# Mutational analysis of a minibinder against a bacterial heme-degrading domain-containing protein

The site on this bacterial heme-degrading domain-containing protein posed a mixed chemical problem. Its helices and loops presented nonpolar side chains among acidic and basic ones, so a binder had to cover greasy surface without stranding charges away from water.

Target sequence: MMLEESIRILAMQEEILQFSHFTNEDAWELGSLMVSEAARNRLPVAISIRLNNGYTVFQYGFKGTNYNNEQWMTRKQNTVRVMEMSSLRLYMMMKKNDETLEDRGLNNGEYTASGGGFPIRVAGVGVIGSVIVSGLDHMADHEFAAACLSQYLRIDEIPRLPVHF

Starting 86-residue minibinder: MTLRDLIGLSDDEILERLAEFARKRMGQFFPSIKASVKREDGKTVFIAAFSDDDDDDDDDDDDADWVLLVIRDGDNLRQFFRRPER

Co-folded model of the target and the binder:
């Protein structure tokens, strides 16, 4: 699959997977769904849902996760907050354009262009937070977040990359 | 546009919302967008078809690249965004 088509698929996911509203109750329900799905699939992931102001509204770390996962989640969170796109879409865009984070003025210690950060977008408002997964291959981290969002938002099928988690 | 926004709307209102979403949000990705509605097996199927081909004399069976479907079966709504079958 060409990078251009992958970028379009990811952008379409982000347009489709929007909320009409997002509350602490949504964070609990989505986070709980993600934990249940990760447990059922035996995924050794850390899951977090965070608002752009830095407030964590949900977090759970499965057996095998540790503070290294927290460091990755913070970098993914920072990327989504600044770029207002999934961290995987940024990855694909940077590969297409042969760019680095430094070319964009972003510090590698604080940001990452690695999948697993997904924007929480509220229709008519914009990106207000992020859903963050760490612990798998970065494309699988992304796919897991997108799949759970699709299930939570009751969208039976969304555009997908050929990635398994 | 979420299924929560469509609950309780008439068929005409759902079609209007689907067409608006398709043009407003997906128009940046596709030069050709066509919206329609049909009845199938007792269900109402709302369709937005997206094509990279901007030739307006084509119809839906000229292989849209993507389709957004909203299917209403009584009080139940389902939404799919996928490649066309076949």
């Amino acid at each position: 699959m060409m990078l251009e088509e992958s970028i379009r698929i990811l952008a379409m996911q982000e347009e489709i997977l929007q909320f009409s509203h997002f509350t602490n109750e949504d964070a609990w329900e989505l986070g709980s769904l993600m934990v249940s799905e990760a447990a059922r699939n035996r995924l050794p992931v850390a899951i977090s849902i965070r608002l752009n102001n830095g407030y964590t509204v949900f977090q759970y770390g499965f057996k095998g996760t540790n503070y290294n996962n927290e460091q990755w989640m913070t970098r993914k969170q920072n990327t989504v907050r600044v770029m207002e796109m999934s961290s995987l879409r940024l990855y694909m865009m940077m590969k297409k354009n042969d760019e680095t984070l430094e070319d964009r003025g972003l510090n590698n210690g604080e940001y990452t262009a690695s999948g697993g950060g997904f924007p929480i977008r509220v229709a008519g408002v914009g990106v207000i937070g992020s859903v963050i997964v760490s612990g798998l291959d970065h494309m699988a981290d992304h796919e897991f977040a997108a799949a759970c969002l699709s299930q939570y938002l009751r969208i039976d099928e969304i555009p997908r990359l050929p990635v398994h988690f | 546009m979420t299924l929560r926004d469509l609950i309780g709307l008439s068929d005409d209102e759902i079609l209007e919302r689907l067409a608006e979403f398709a043009r407003k949000r997906m128009g940046q990705f596709f030069p050709s967008i066509k919206a329609s509605v049909k009845r199938e097996d007792g269900k109402t199927v709302f369709i937005a078809a997206f094509s990279d081909d901007d030739d307006d004399d084509d119809d839906d069976d000229d292989d849209a690249d993507w389709v957004l479907l909203v299917i209403r079966d009584g009080d139940n709504l389902r939404q799919f965004f996928r490649r066309p079958e076949r």

All structures and effects on binding came from computation and are plausible estimates rather than measurements. Each mutant was built on the running best and compared with it, and its mutations were carried forward only where stated.

## 1. Position 52

Alanine was put in place of Asp52, a binder loop residue that formed a salt bridge with target Arg8. Predicted binding was weaker. Ala52 made no lasting contact, and the hydrogen bond from the binder's Phe29 backbone to Arg8 also disappeared, suggesting that the aspartate had helped position the arginine.

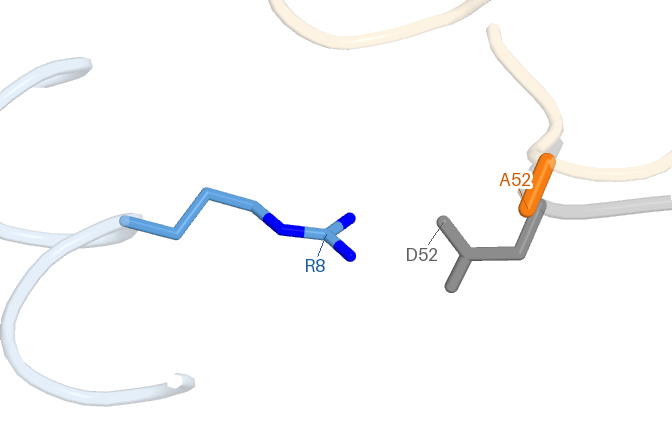
Alanine (orange) in place of Asp52 (gray), with target Arg8 (blue). These views use one predicted model apiece and draw its polar contacts as dashes; the text follows the consensus of the predictions, so the two can differ.

## 2. Position 29

Valine took the place of Phe29, which lay in the binder's first helix against target Arg8, Ala11, Met12 and Glu15. The mutant underperformed severely in silico. Val29 reached only Arg8, probably because its short, branched side chain could not span the surface that the ring had covered.

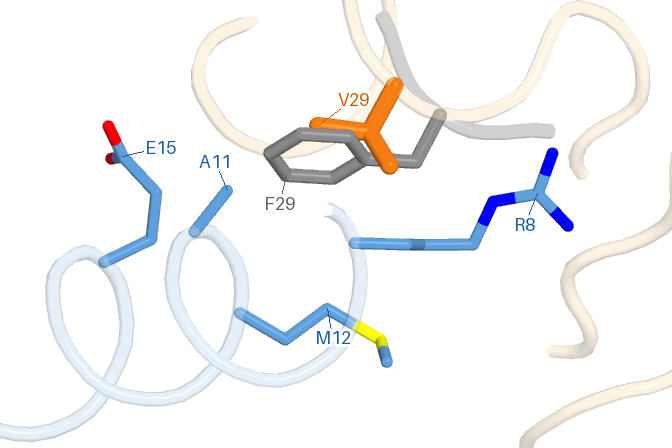
Valine in place of Phe29, with target Arg8, Ala11, Met12 and Glu15.

## 3. Positions 21 and 83

This mutant carried asparagine in place of helical Phe21, which touched target Ile16, and valine in place of loop residue Arg83, which paired with target Glu5. The combination was predicted to be very damaging. Neither new residue held a contact, so the lost nonpolar packing, the lost salt bridge or both may have been responsible.

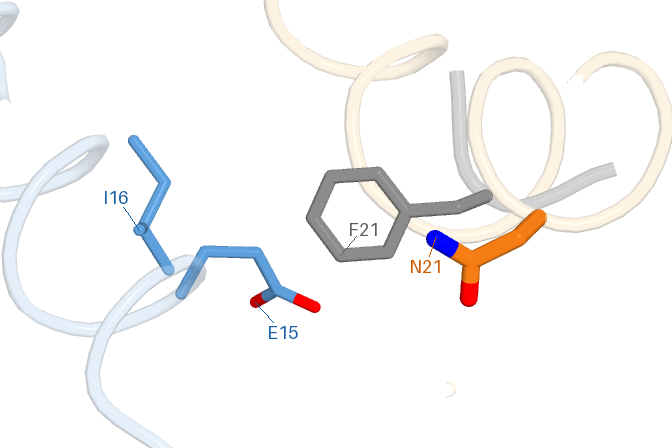
Asparagine in place of Phe21, with target Glu15 and Ile16.

## 4. Position 3

Alanine was introduced in place of Leu3, which rested against target Arg154 from the binder's N-terminal loop. Predicted binding was stronger, and the mutant became the running best. Ala3 only grazed Arg154, while binder Thr2 gained contact with target Ile155. The smaller side chain may have let the loop settle more comfortably.

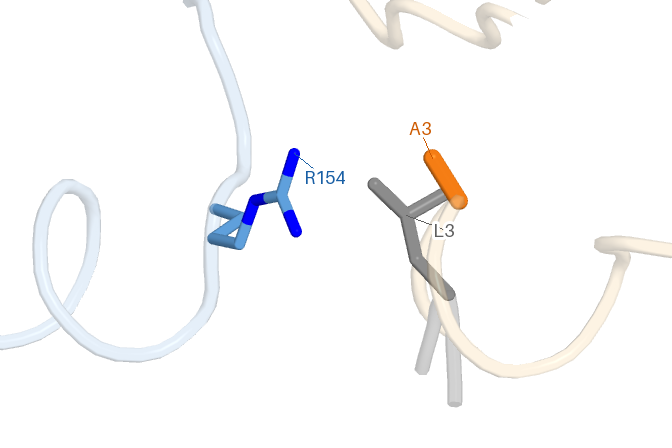
Alanine in place of Leu3, with target Arg154.

## 5. Positions 52 and 80

Tyrosine stood in place of Asp52, the partner of target Arg8, and asparagine in place of Phe80, which lay against target Asp156 and Glu157 from the fourth strand. Predicted binding was much weaker. Tyr52 touched Arg8 without pairing with its charge, and Asn80 scarcely reached either acid. Both losses plausibly contributed.

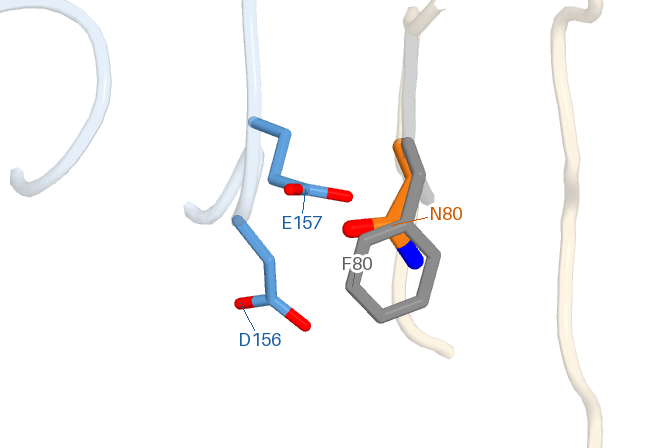
Asparagine in place of Phe80, with target Asp156 and Glu157.

## 6. Positions 2 and 30

Two loop mutations were combined: tyrosine in place of Thr2, which touched target Ile155, and asparagine in place of Phe30, which covered target Arg8 and Met12. In silico, the mutant underperformed greatly. Tyr2 met target Ser20 and Leu153, but Asn30 disengaged and the binder shifted. Loss of the Phe30 ring was a likely cause, although this pair did not isolate it.

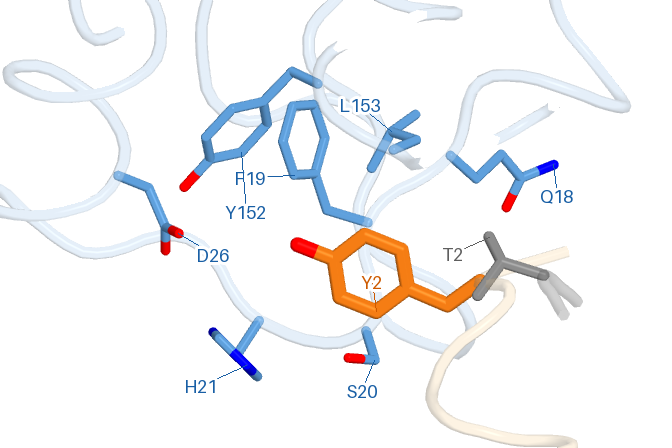
Tyrosine in place of Thr2, with nearby target residues including Ser20 and Leu153.

## 7. Position 25

Tyrosine was put in place of helical Arg25, which formed a salt bridge with target Glu15 and a hydrogen bond with target Gln18. This was predicted to be damaging. Tyr25 leaned against Glu15, but the neutral ring apparently could not make up for the lost polar interactions in this background.

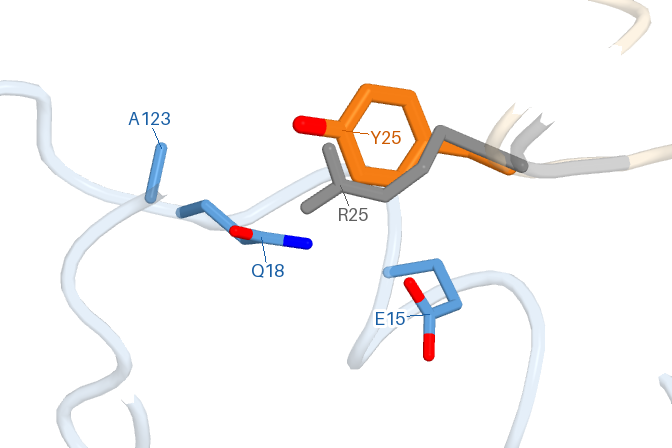
Tyrosine in place of Arg25, with target Glu15, Gln18 and Ala123.

## 8. Position 30

Aspartate was tested in place of Phe30, the loop residue lying over target Arg8 and Met12. Binding was predicted to be far weaker. Asp30 found no stable partner, not even the oppositely charged arginine, and the binder moved on the target. As asparagine had behaved similarly, the position appeared to need a nonpolar anchor.

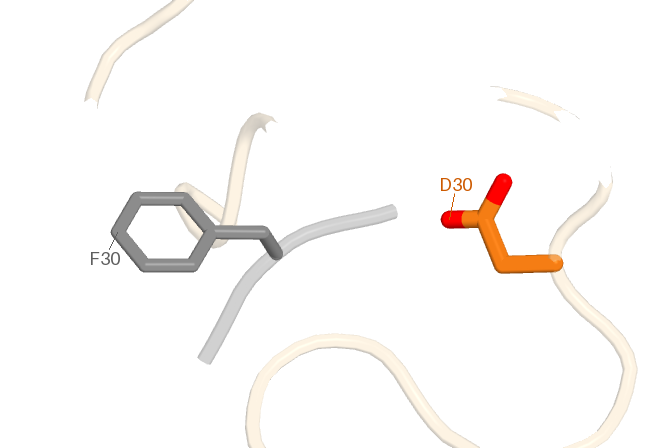
Aspartate in place of Phe30, with the earlier binder superimposed on the new pose.

## 9. Positions 26 and 29

The first helix received arginine in place of Met26, which touched target Glu15, and glycine in place of Phe29, which spanned target Arg8, Ala11, Met12 and Glu15. The pair was predicted to be highly damaging. The binder could not be placed reliably, leaving no contacts to interpret. Glycine removes the ring and tends to destabilize helices, but the arginine may also have contributed.

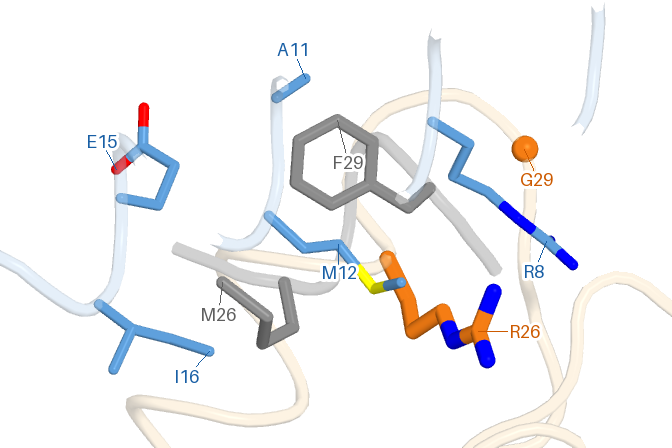
Glycine in place of Phe29 and arginine in place of Met26, overlaid on the earlier pose beside target Arg8, Ala11, Met12, Glu15 and Ile16.

## 10. Positions 25 and 30

Glutamate in place of Arg25, the partner of target Glu15 and Gln18, accompanied tyrosine in place of Phe30, which contacted target Arg8 and Met12. This mutant underperformed by a wide margin in silico. Tyr30 preserved the ring's contacts, whereas Glu25 brought a negative charge close to Glu15. Repulsion was the simplest explanation, though a cost from the added hydroxyl could not be excluded.

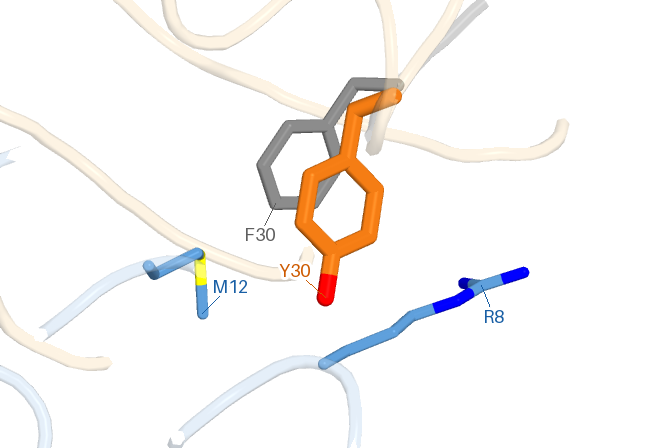
Tyrosine in place of Phe30, with target Arg8 and Met12.

## 11. Positions 2, 25 and 28

Serine stood in place of Thr2, glutamate in place of Arg25 and arginine in place of helical Gln28. The old residues had respectively touched target Ile155, bonded to target Glu15 and Gln18, and brushed Glu15. Predicted binding was much weaker. Ser2 only skimmed target Leu153. Arg28 formed a salt bridge with Glu15, but repulsion from nearby Glu25 probably outweighed it.

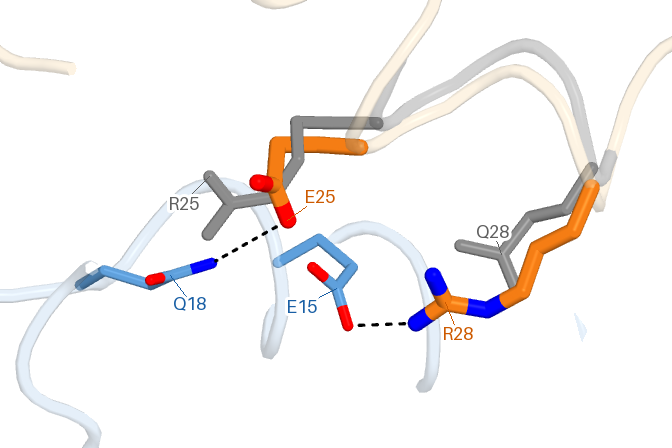
Glutamate in place of Arg25 and arginine in place of Gln28, with target Glu15 and Gln18.

## 12. Positions 2 and 28

Proline was put in place of Thr2, which touched target Ile155, and lysine in place of Gln28, which brushed target Glu15. The mutant outperformed the running best in silico and replaced it. Lys28 formed a salt bridge with Glu15, and Pro2 settled against target Leu153. Binder Ala3 gained a backbone hydrogen bond with Leu153, and binder Arg4 bonded to the backbone of target His21. Charge pairing, a stiffer N-terminal loop or both could have produced the gain.

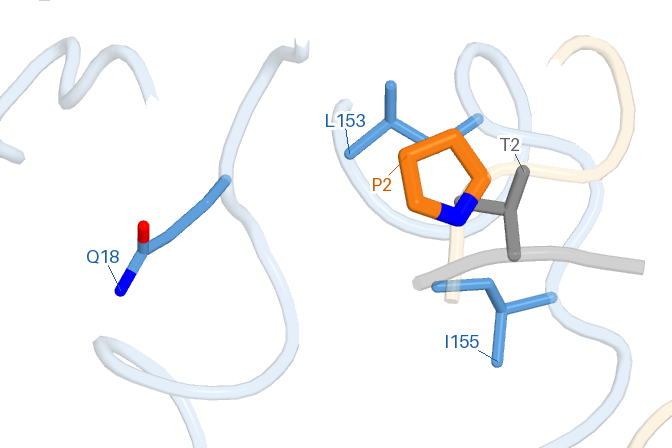
Proline in place of Thr2, with target Gln18, Leu153 and Ile155.

## 13. Position 68

Glutamine took the place of Leu68, a third-strand residue without persistent target contact. The mutation was predicted to be tolerated, with essentially no change, and was not kept. Gln68 likewise stayed off the interface, and contacts gained and lost elsewhere may have balanced out.

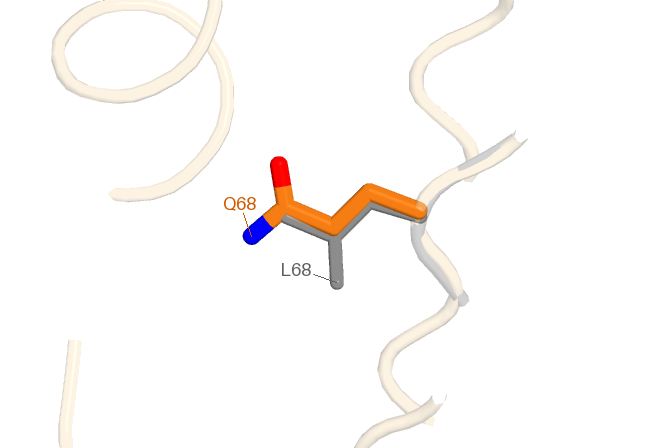
Glutamine in place of Leu68, with no target residue near enough to show.

## 14. Positions 4, 29 and 66

This mutant had tyrosine in place of Arg4, tryptophan in place of Phe29 and valine in place of Trp66. Arg4 had engaged target His21 and Asp26, Phe29 the patch around target Ala11, and Trp66, from the third strand, target Ile9, Met12 and Pro159. Predicted binding was far weaker. No dependable bound arrangement emerged, so contacts could not reveal which mutation mattered most.

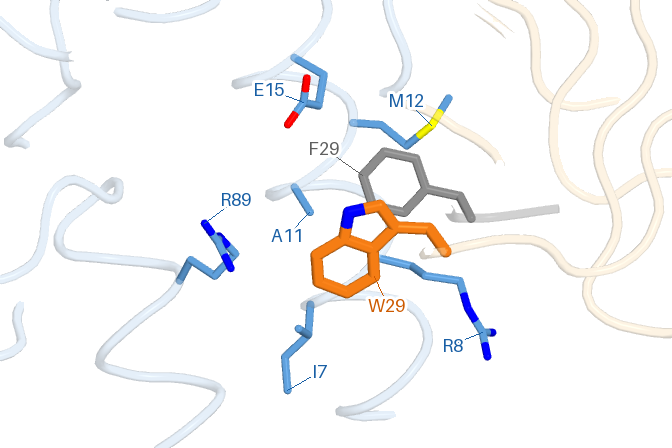
Tryptophan in place of Phe29, with target residues including Arg8, Ala11, Met12 and Glu15.

## 15. Positions 4 and 29

Asparagine was put in place of Arg4, the partner of target His21 and Asp26, and glutamate in place of Phe29, which stretched from target Arg8 to Glu15. Together they were predicted to be severely damaging. Asn4 lost its hold, and binder Pro2 and Ala3 also shed contacts. Glu29 formed a salt bridge with Arg8, which apparently could not compensate for the missing ring and loosened loop together.

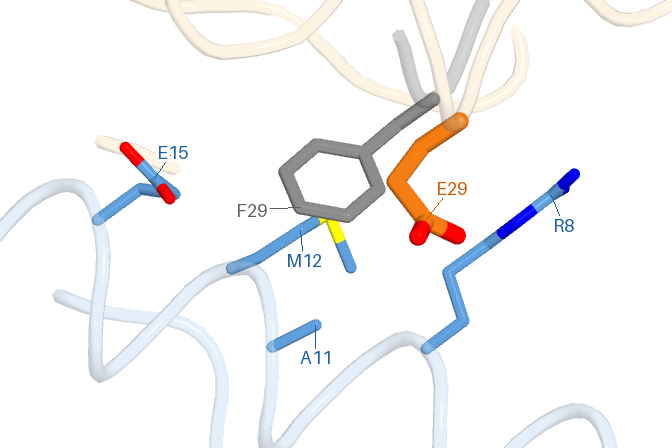
Glutamate in place of Phe29, with target Arg8, Ala11, Met12 and Glu15.

## 16. Position 29

Tryptophan was tested alone in place of Phe29, whose ring met target Arg8, Ala11, Met12 and Glu15. The mutant underperformed in silico. Trp29 retained Arg8 and Ala11 but lost Met12 and Glu15. The penalty was smaller than with valine, suggesting that a larger aromatic could partly fill the role, although phenylalanine fitted better.

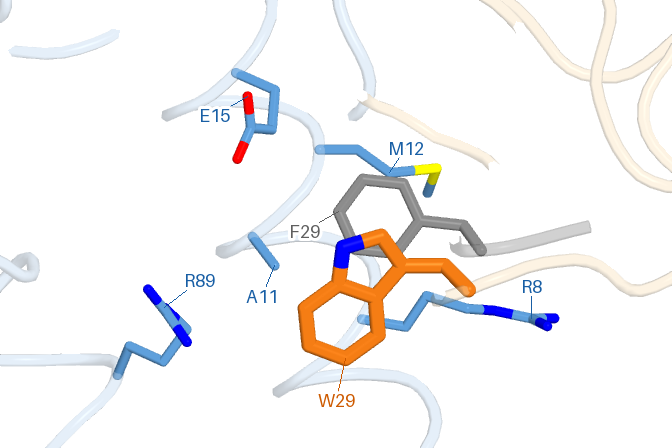
Tryptophan in place of Phe29, with target Arg8, Ala11, Met12, Glu15 and Arg89.

## 17. Positions 7, 25 and 59

Glutamate stood in place of Ile7, tyrosine in place of Arg25 and valine in place of Asp59. Loop residues Ile7 and Asp59 had no regular target contact, and Arg25 by now only grazed target Glu15, Gln18 and Ala123. The combination was predicted to be advantageous and was kept. Glu7 formed a salt bridge with target Arg154, Tyr25 lay against Glu15 and Gln18, and Val59 remained unengaged. Tyrosine may have been more acceptable than in mutant 7 because binder Lys28 now paired with Glu15, but no mutation's contribution was isolated.

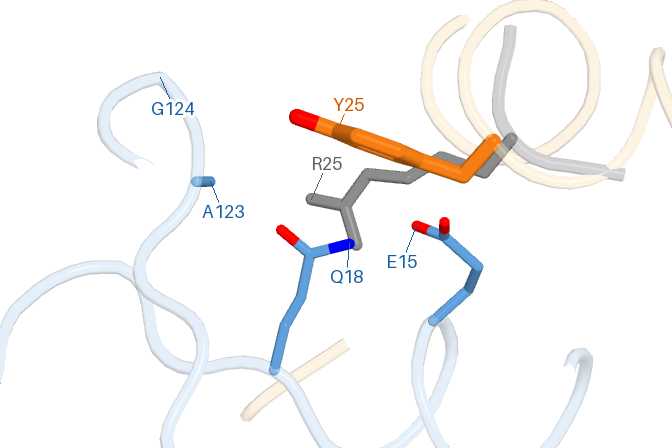
Tyrosine in place of Arg25, with target Glu15, Gln18, Ala123 and Gly124.

## The resulting design and the target's preferences

Mutant 17 was the best overall, with far stronger predicted binding than the starting design. It carried the new residues Pro2, Ala3, Glu7, Tyr25, Lys28 and Val59.

Final sequence: MPARDLEGLSDDEILERLAEFARKYMGKFFPSIKASVKREDGKTVFIAAFSDDDDDDDVDDDDADWVLLVIRDGDNLRQFFRRPER

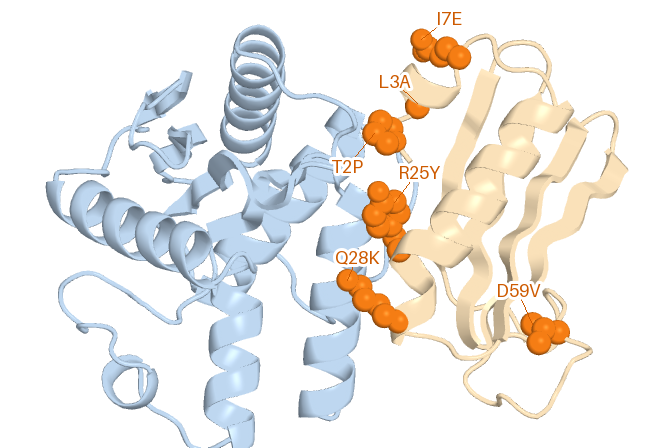
The final complex, with the target pale blue, the binder pale orange and side chains differing from the start as orange spheres.

The predictions favored phenylalanine at binder positions 29 and 30, covering the target helix around Met12. Binder Phe21, Trp66 and Phe81 extended this nonpolar surface, and the fourth strand paired with the backbone of target Asp156 and Glu157, although these features were not tested individually.

Around that core, the predictions favored complementary charges, most clearly binder Asp52 opposite target Arg8 and a cation at position 25 or 28 opposite target Glu15. Binder Arg4, Glu7 and Arg83, facing target Asp26, Arg154 and Glu5 respectively, had support only from combined mutations. At the N-terminus, a small Ala3 was favored, and Pro2 was part of a favorable pair.

The changes to avoid, by these predictions, were shrinking or enlarging Phe29, putting a small polar residue at position 30 and removing the charge of Asp52. An acid at position 25, beside target Glu15, was probably unfavorable as well.